Designing a minibinder against an Acinetobacter immunity protein

The target is a contact-dependent growth inhibition system immunity protein from Acinetobacter.

Target sequence: MKHVNVYFNSQYIEVTAWNDGGCWLLNLDFEPIKLSTNVKNKILGESIQIALNAGKNMPPENVKNILFSPELDSLMTERDKKLMAEFGYKSKKTLFKPMRKVSITYINDTYKISPSHQDGLDYSFT

Starting binder sequence: QRYIDFFDDDDDSDNARLIRRLMRRIRMPREFKDKLREELSRRLEEFLEENGYDSDDDISAEDLEDFLFDFLLEFAEENNIRIFDLFSRRYR

This is the structural model for those sequences.
Amino acid sequence: MKHVNVYFNSQYIEVTAWNDGGCWLLNLDFEPIKLSTNVKNKILGESIQIALNAGKNMPPENVKNILFSPELDSLMTERDKKLMAEFGYKSKKTLFKPMRKVSITYINDTYKISPSHQDGLDYSFT
Amino acid sequence: QRYIDFFDDDDDSDNARLIRRLMRRIRMPREFKDKLREELSRRLEEFLEENGYDSDDDISAEDLEDFLFDFLLEFAEENNIRIFDLFSRRYR
Repeated sequence: MKHVNVYFNSQYIEVTAWNDGGCWLLNLDFEPIKLSTNVKNKILGESIQIALNAGKNMPPENVKNILFSPELDSLMTERDKKLMAEFGYKSKKTLFKPMRKVSITYINDTYKISPSHQDGLDYSFT
Repeated sequence: QRYIDFFDDDDDSDNARLIRRLMRRIRMPREFKDKLREELSRRLEEFLEENGYDSDDDISAEDLEDFLFDFLLEFAEENNIRIFDLFSRRYR
């Protein structure tokens, strides 16, 4: 299986690649593709396909190490800080409150596209 | 059966912190989250009895991680779900 999450707000579109280890794990080796909100559909579609192709099958040992790693919280904090600096956000709250997500899963030669929903609201990422 | 109090923020044990980290990182539909907590508590108590531990504090972090990982894979398969994305950007 292959999986991509596309995160977007009023400032940018971010295309992220995910690995299959029995759960979806962010591919930390894949630099997210950042696009203008005005990007042409063809470029967005090509970016999604690049991210789908980057997906790896993860051995169980690696999944376990990632799942329980204490260092990942600081790594993701640094990624969020870079996004905030690049796009002029002053806090994580202002970055993530308007954020929406669309998921694309490629399984059994079929693409499944899933919009985001919120915990208790329609936009939670589940 | 008593819920093991992994979800109490006042519990500072290494094993409680490990379980809270896991639960924070795993996203799933809410209808499965309560089921997961209930099944985790039951299976952890069975694991303690089968291996002769008196409490969850007697388990090494490595053995607990192995148990939790195996539990999560089995839970996902039994419920026909994929555990949703780690490192979600919504509520970190």

Every structure and binding outcome described here comes from computational prediction, not measurement.

The first variant is N80->K + L86->P, both in binder loops. N80 has no steady contact, while L86 rests on target L25 and L67 and forms a backbone hydrogen bond with target W24. The pair is predicted to make the binder stickier, and this variant becomes the incumbent. The pose shifts: P86 meets target L72, binder I83 takes over the bond to W24, and binder F84 settles on target H3 and W24. K80 stays free. Proline cannot donate a backbone hydrogen bond, which may encourage the rearrangement, though its effect is not isolated.

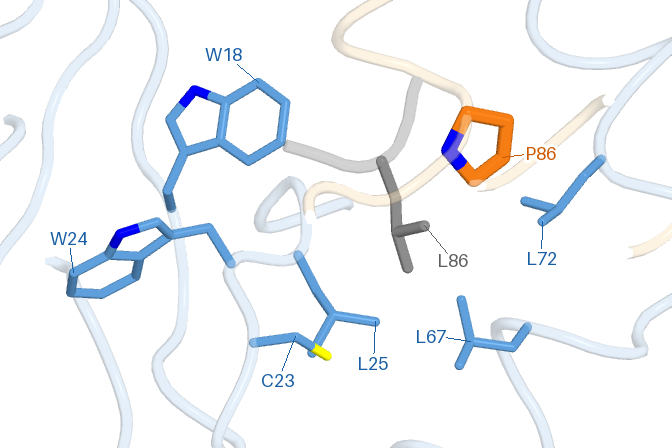
L86->P near target W24, L25, L67 and L72, with the old side chain gray, the new one orange and target residues blue. Throughout, dashed lines are the polar contacts of just the one model drawn; the discussion ignores those that don't recur across predictions.

Next comes L18->N + R21->K in the binder's first helix, where L18 lies against target F68 and R21 grazes it. Introduced into the incumbent, these substitutions give a greatly compromised predicted affinity and are dropped. No reliable pose emerges. Polar asparagine is probably a poor replacement for leucine against an aromatic ring.

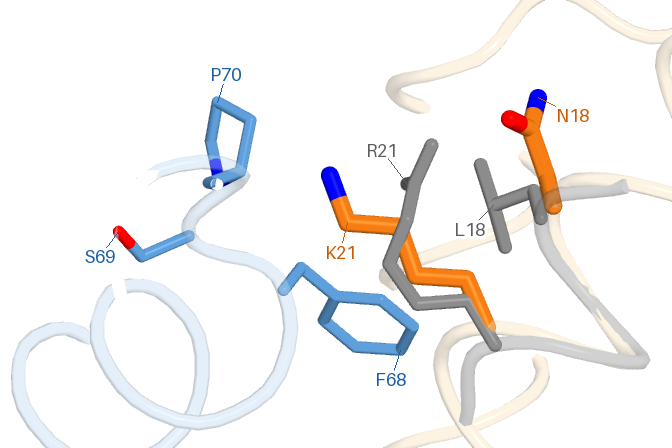
L18->N + R21->K laid onto the earlier pose, near target F68, S69 and P70.

In E65->L + R89->I, the binder's third helix gives up a glutamate touching target F68, and its tail an arginine brushing target M76. Modelled binding deteriorates sharply, so the incumbent stays. The complex has no dependable pose, and the old contacts do not explain why two more hydrophobic residues fare this way.

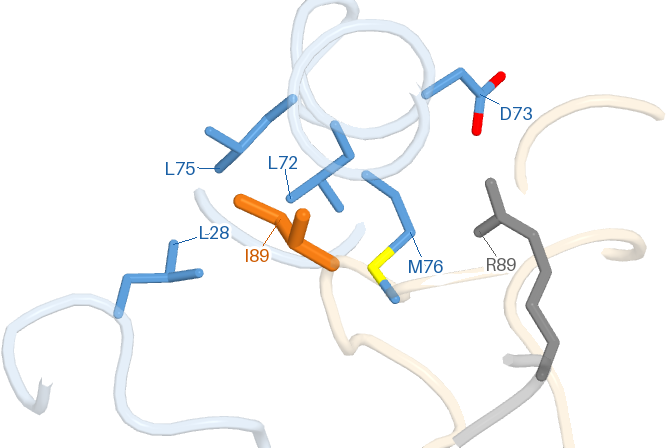
R89->I laid onto the earlier pose, near target L72, L75 and M76.

L18->T + R21->D alters the two binder residues of the first helix that face target F68. It greatly weakens predicted binding and is set aside. With no trustworthy pose, the reason is a guess: threonine offers less nonpolar surface than leucine, and both new residues are less comfortable in a helix.

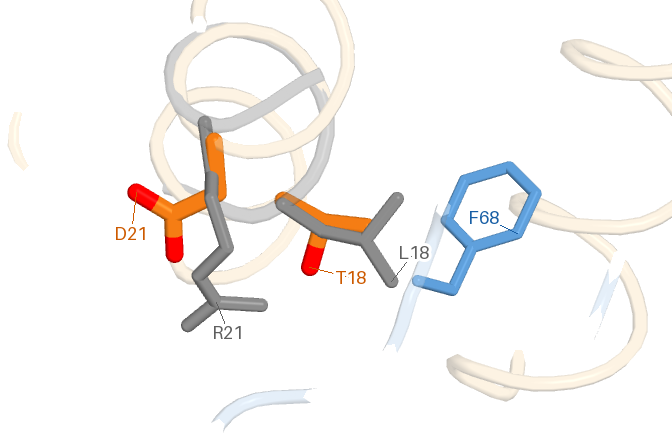
L18->T + R21->D laid onto the earlier pose, beside target F68.

Two binder aromatics change in F69->H + F84->R. F69, in the third helix, covers target P60, V63, K64 and L67, while loop residue F84 contacts target H3, W18 and W24. The computed outcome is a decline, and the incumbent stands. H69 keeps the contacts except L67, but R84 loses the aromatic cluster and sits near the like charge of target K101. Reduced packing and repulsion could both contribute.

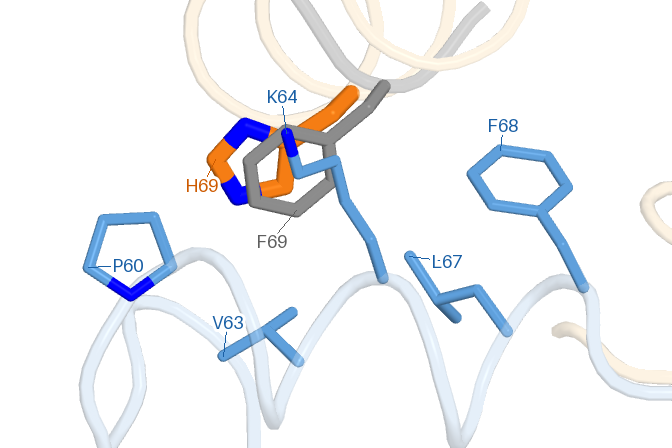
F69->H beside target P60, V63, K64 and L67.

R30->E + E65->R reverses two binder charges. R30, in the second helix, forms a salt bridge with target D119, and E65 touches target F68. The swap is expected to leave the binder far less sticky and is not kept. No convincing pose is found. Plausibly, E30 repels D119, or R65 is unwelcome near target K64.

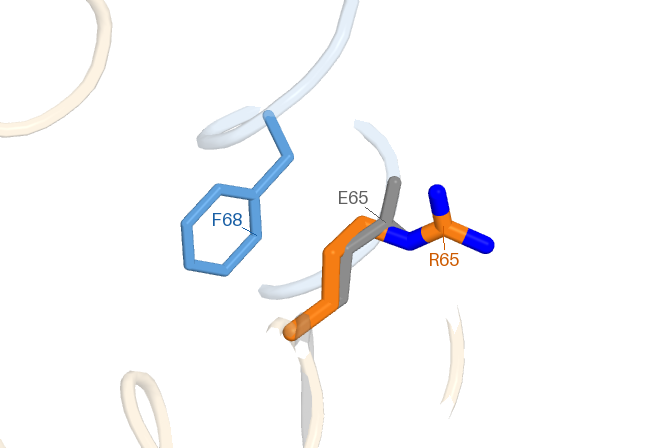
E65->R beside target F68.

L18->F + M28->R enlarges a binder side chain resting on target F68 and charges a loop position with no steady contact. Predicted affinity is severely compromised, and the incumbent remains. The pose is unresolved. Phenylalanine is nonpolar, so the fit of leucine may matter as well as its chemistry, although position 18 is never changed alone in these comparisons.

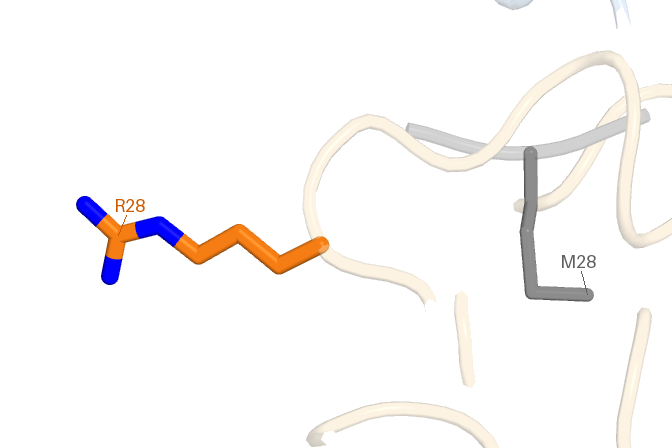
M28->R laid onto the earlier pose, with no target residue close enough to draw.

In L68->Y + R92->L, binder L68 contacts target F68 from the third helix, and terminal R92 has no regular partner. Computed binding is much poorer afterward, so both substitutions are discarded. No pose can be trusted, but a bulky tyrosine may crowd the binder residues surrounding F68.

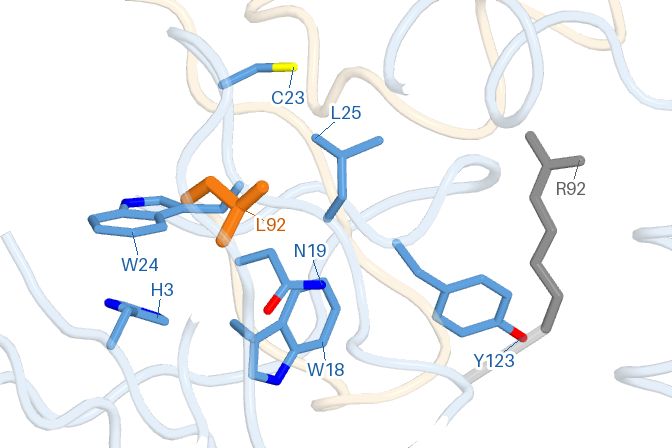
R92->L laid onto the earlier pose, near target H3, W18, W24 and Y123.

R89->D + R90->L replaces two arginines in the binder's tail, the first grazing target M76 and the second making no steady contact. It strengthens predicted binding and becomes the incumbent. D89 only brushes target D122, but L90 nestles against target Y7, M99, K101, H117 and Q118. Binder M23, R27 and K33 also reach target F125, D122 and Y123, respectively. The added packing may explain the gain, as may removing positive charge near K101.

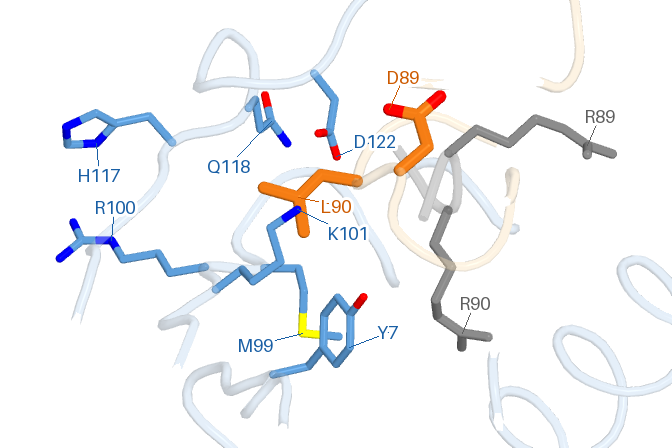
R89->D + R90->L near target Y7, M99, K101 and D122, with the old binder laid onto the new pose.

The next change is F84->N + D89->I, at binder loop positions that contact target H3, W18 and W24 and skim target D122, respectively. The predicted result is a steep decline, and the incumbent holds. In a shifted pose, N84 scarcely reaches W24, I89 grazes target M76, and the contacts from binder M23 and K33 disappear. Both polar replacements for F84 shed aromatic packing, a likely cost, though isoleucine at 89 also appears in two unfavorable variants.

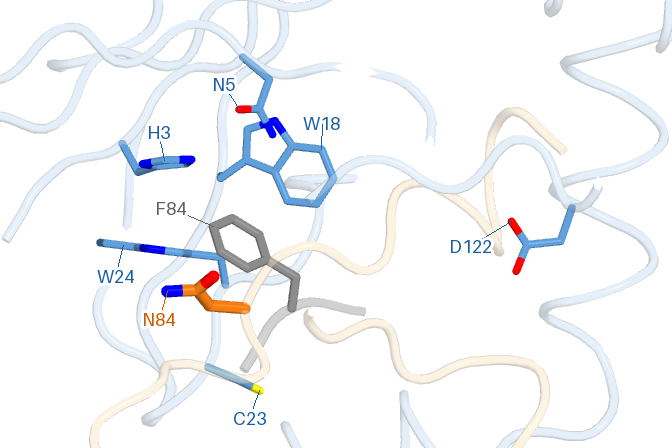
F84->N near target H3, W18 and W24.

R82->Y + I83->V changes the binder's strand. R82 contacts target M1 and G22 through W24 and forms a salt bridge with target D20, while I83 touches target C23 and bonds to the W24 backbone. The binder is predicted to be about as sticky as before, so the incumbent is retained. The pose differs, however. Y82 hydrogen-bonds to target H3 and lies against N5, W18 and W24, while V83 bonds to the backbones of W24 and L26. These gains seem to offset the lost contacts.

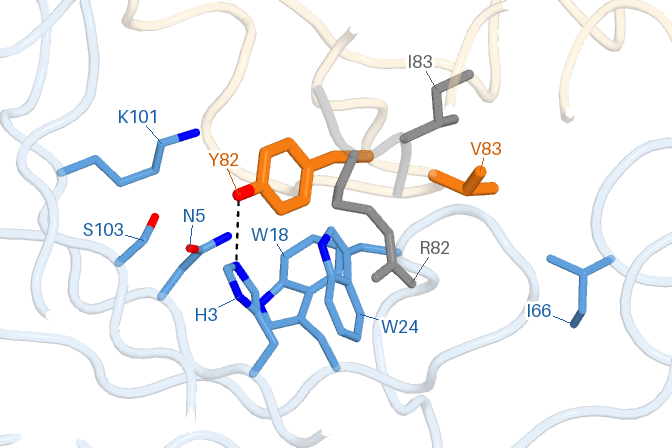
R82->Y + I83->V near target H3, N5, W18 and W24, with the old binder laid onto the new pose.

E65->Q + F87->Y follows. Binder E65 touches target F68, and loop residue F87 sits among target L26, L28, L72, L75, M76 and R79, with a backbone bond to Y7. The pair gives a much lower modelled affinity and is rejected. Q65 stays on F68, but the pose shifts and Y87 keeps only L72 and M76. This largely hydrophobic pocket may have no room or partner for a hydroxyl.

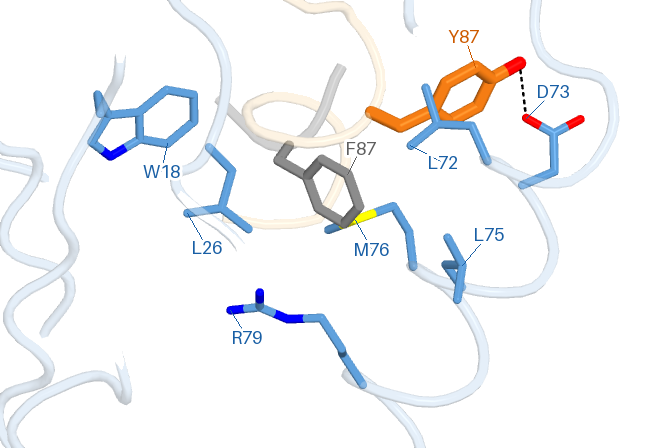
F87->Y near target L26, L72, M76 and R79.

E65->Q + R82->Y alters the binder glutamate on target F68 and the arginine bridging to target D20. Predicted binding improves, making this the incumbent. Q65 remains on F68, and Y82 hydrogen-bonds to target H3 while packing against N5, W18 and W24. As the pose shifts, binder R21 engages target F68 and P70, and the contacts that M23, R27 and K33 made near the target's C-terminus are lost. Tyrosine seems suited to this mixed aromatic and polar patch, but neither substitution is tested alone.

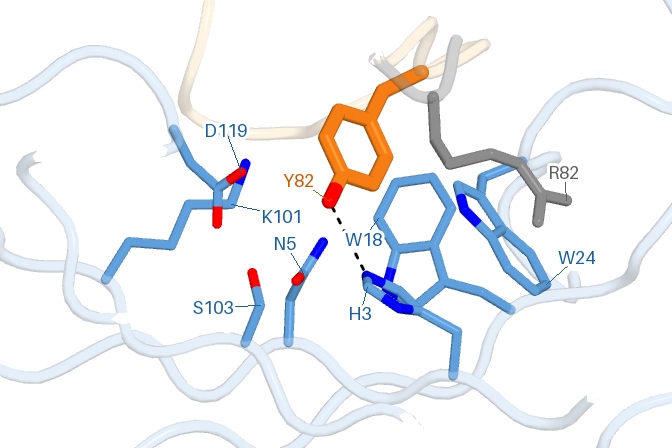
R82->Y near target H3, N5, W18 and W24, with the old binder laid onto the new pose.

In L22->M + A76->Q, binder L22 in the first helix contacts target L67 and F68, and A76 in the third contacts target C23. The combination greatly weakens computed binding and is left behind. M22 loses L67. Q76 still meets C23, but the pose moves and binder I81 loses C23 and its backbone bond to target W24. The longer glutamine may push the strand out of place.

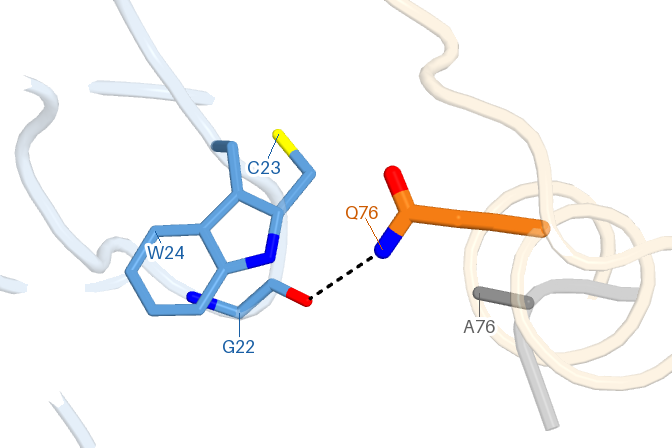
A76->Q beside target G22, C23 and W24.

Another change is A76->Q + F87->Y. Binder A76 rests on target C23, and in the current pose binder F87 contacts target Y7, L83, F87 and M99. The expected outcome is a large decline, so the incumbent stays. Y87 gains a hydrogen bond to target E14, but Q76 hardly touches G22 and C23, and binder I81 again loses its hold. That repeated loss points toward glutamine at 76.

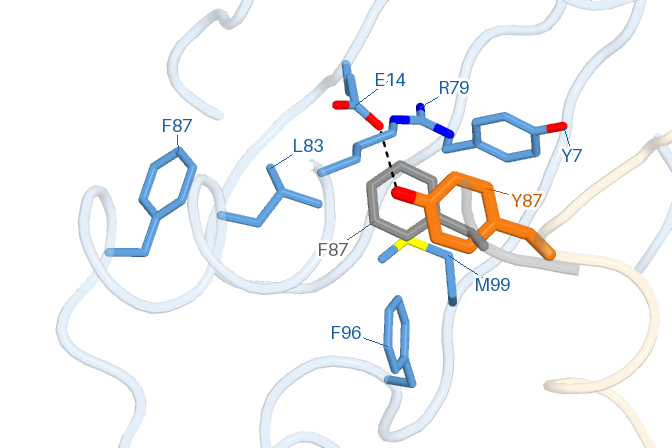
F87->Y near target Y7, E14, F96 and M99.

P29->S + F87->Y pairs the same substitution at binder position 87 with one at a loop proline that skims target G120. It renders the binder stickier in the prediction and becomes the incumbent. S29 has no steady contact. Y87 lies against target Y7, L83, F96 and M99 and hydrogen-bonds to Y12 and E14. Unlike the pocket position 87 occupied earlier, this site offers the hydroxyl partners, which probably helps, although S29 may contribute indirectly.

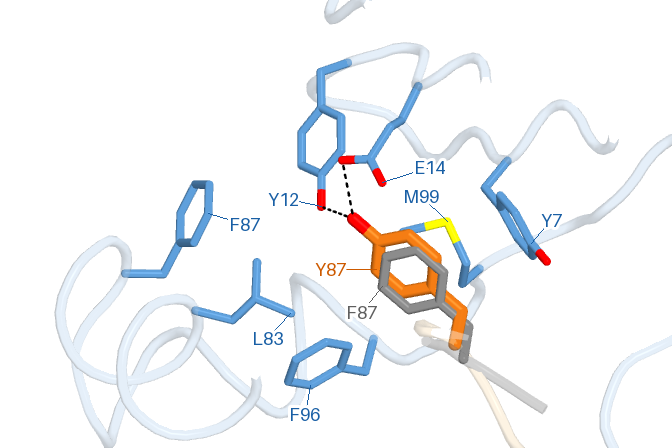
F87->Y near target Y7, Y12, E14 and F96.

M28->Q + R92->N changes a binder loop residue with no steady contact and the terminal arginine, which brushes target L121. Predicted affinity is essentially conserved, and the incumbent is kept. Q28 remains free, and N92 only grazes target F96, K97 and M99, suggesting that both positions are peripheral.

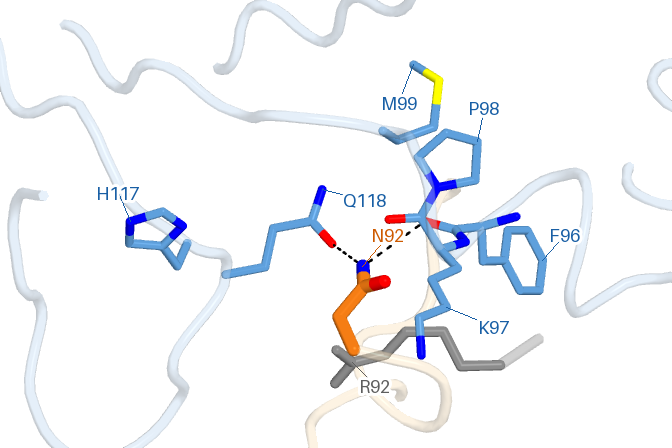
R92->N near target F96, K97 and M99, with the old binder laid onto the new pose.

The best design overall carries P29->S + E65->Q + N80->K + R82->Y + L86->P + F87->Y + R89->D + R90->L. It is predicted to bind far better than the start, with a confidently modelled interface.

Final binder sequence: QRYIDFFDDDDDSDNARLIRRLMRRIRMSREFKDKLREELSRRLEEFLEENGYDSDDDISAEDLQDFLFDFLLEFAEENKIYIFDPYSDLYR

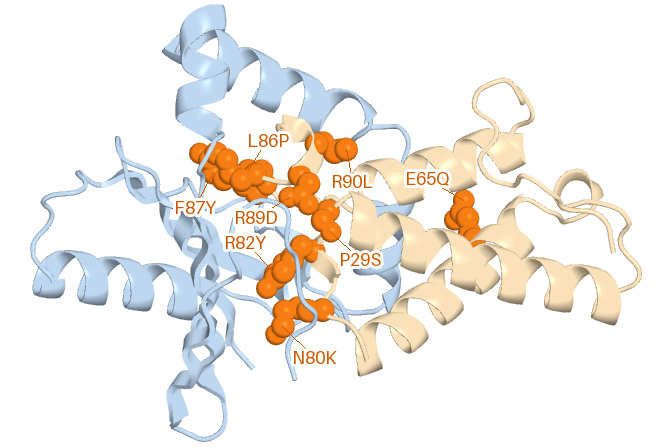
The final complex, with the target pale blue, the binder pale orange and side chains that differ from the start as orange spheres.

The predictions favor a close nonpolar fit around target L67 and F68, supplied by binder L18, L22, L68 and L72, with F69 covering target P60, V63 and K64. Charges line this patch: binder R21, R24 and R25 pair with target D73, and binder D66 with K64. Along the target strand, they favor backbone bonds from binder I81 and I83 to W24 and L26, a small residue at binder 76 against C23, and tyrosine at 82 beside H3, W18 and W24.

In the final pose, binder F84 fills the hydrophobic pocket around target L26, L72 and M76, D85 pairs with target K101, P86 rests on target Y7 and W18, and Y87 bonds to target Y12 and E14. The predictions argue against polar or bulkier replacements for the leucines facing F68, extra bulk at 76, loss of the aromatic at 84, and a tyrosine placed where its hydroxyl has no partner. Because the substitutions came in pairs, each of these preferences remains an inference.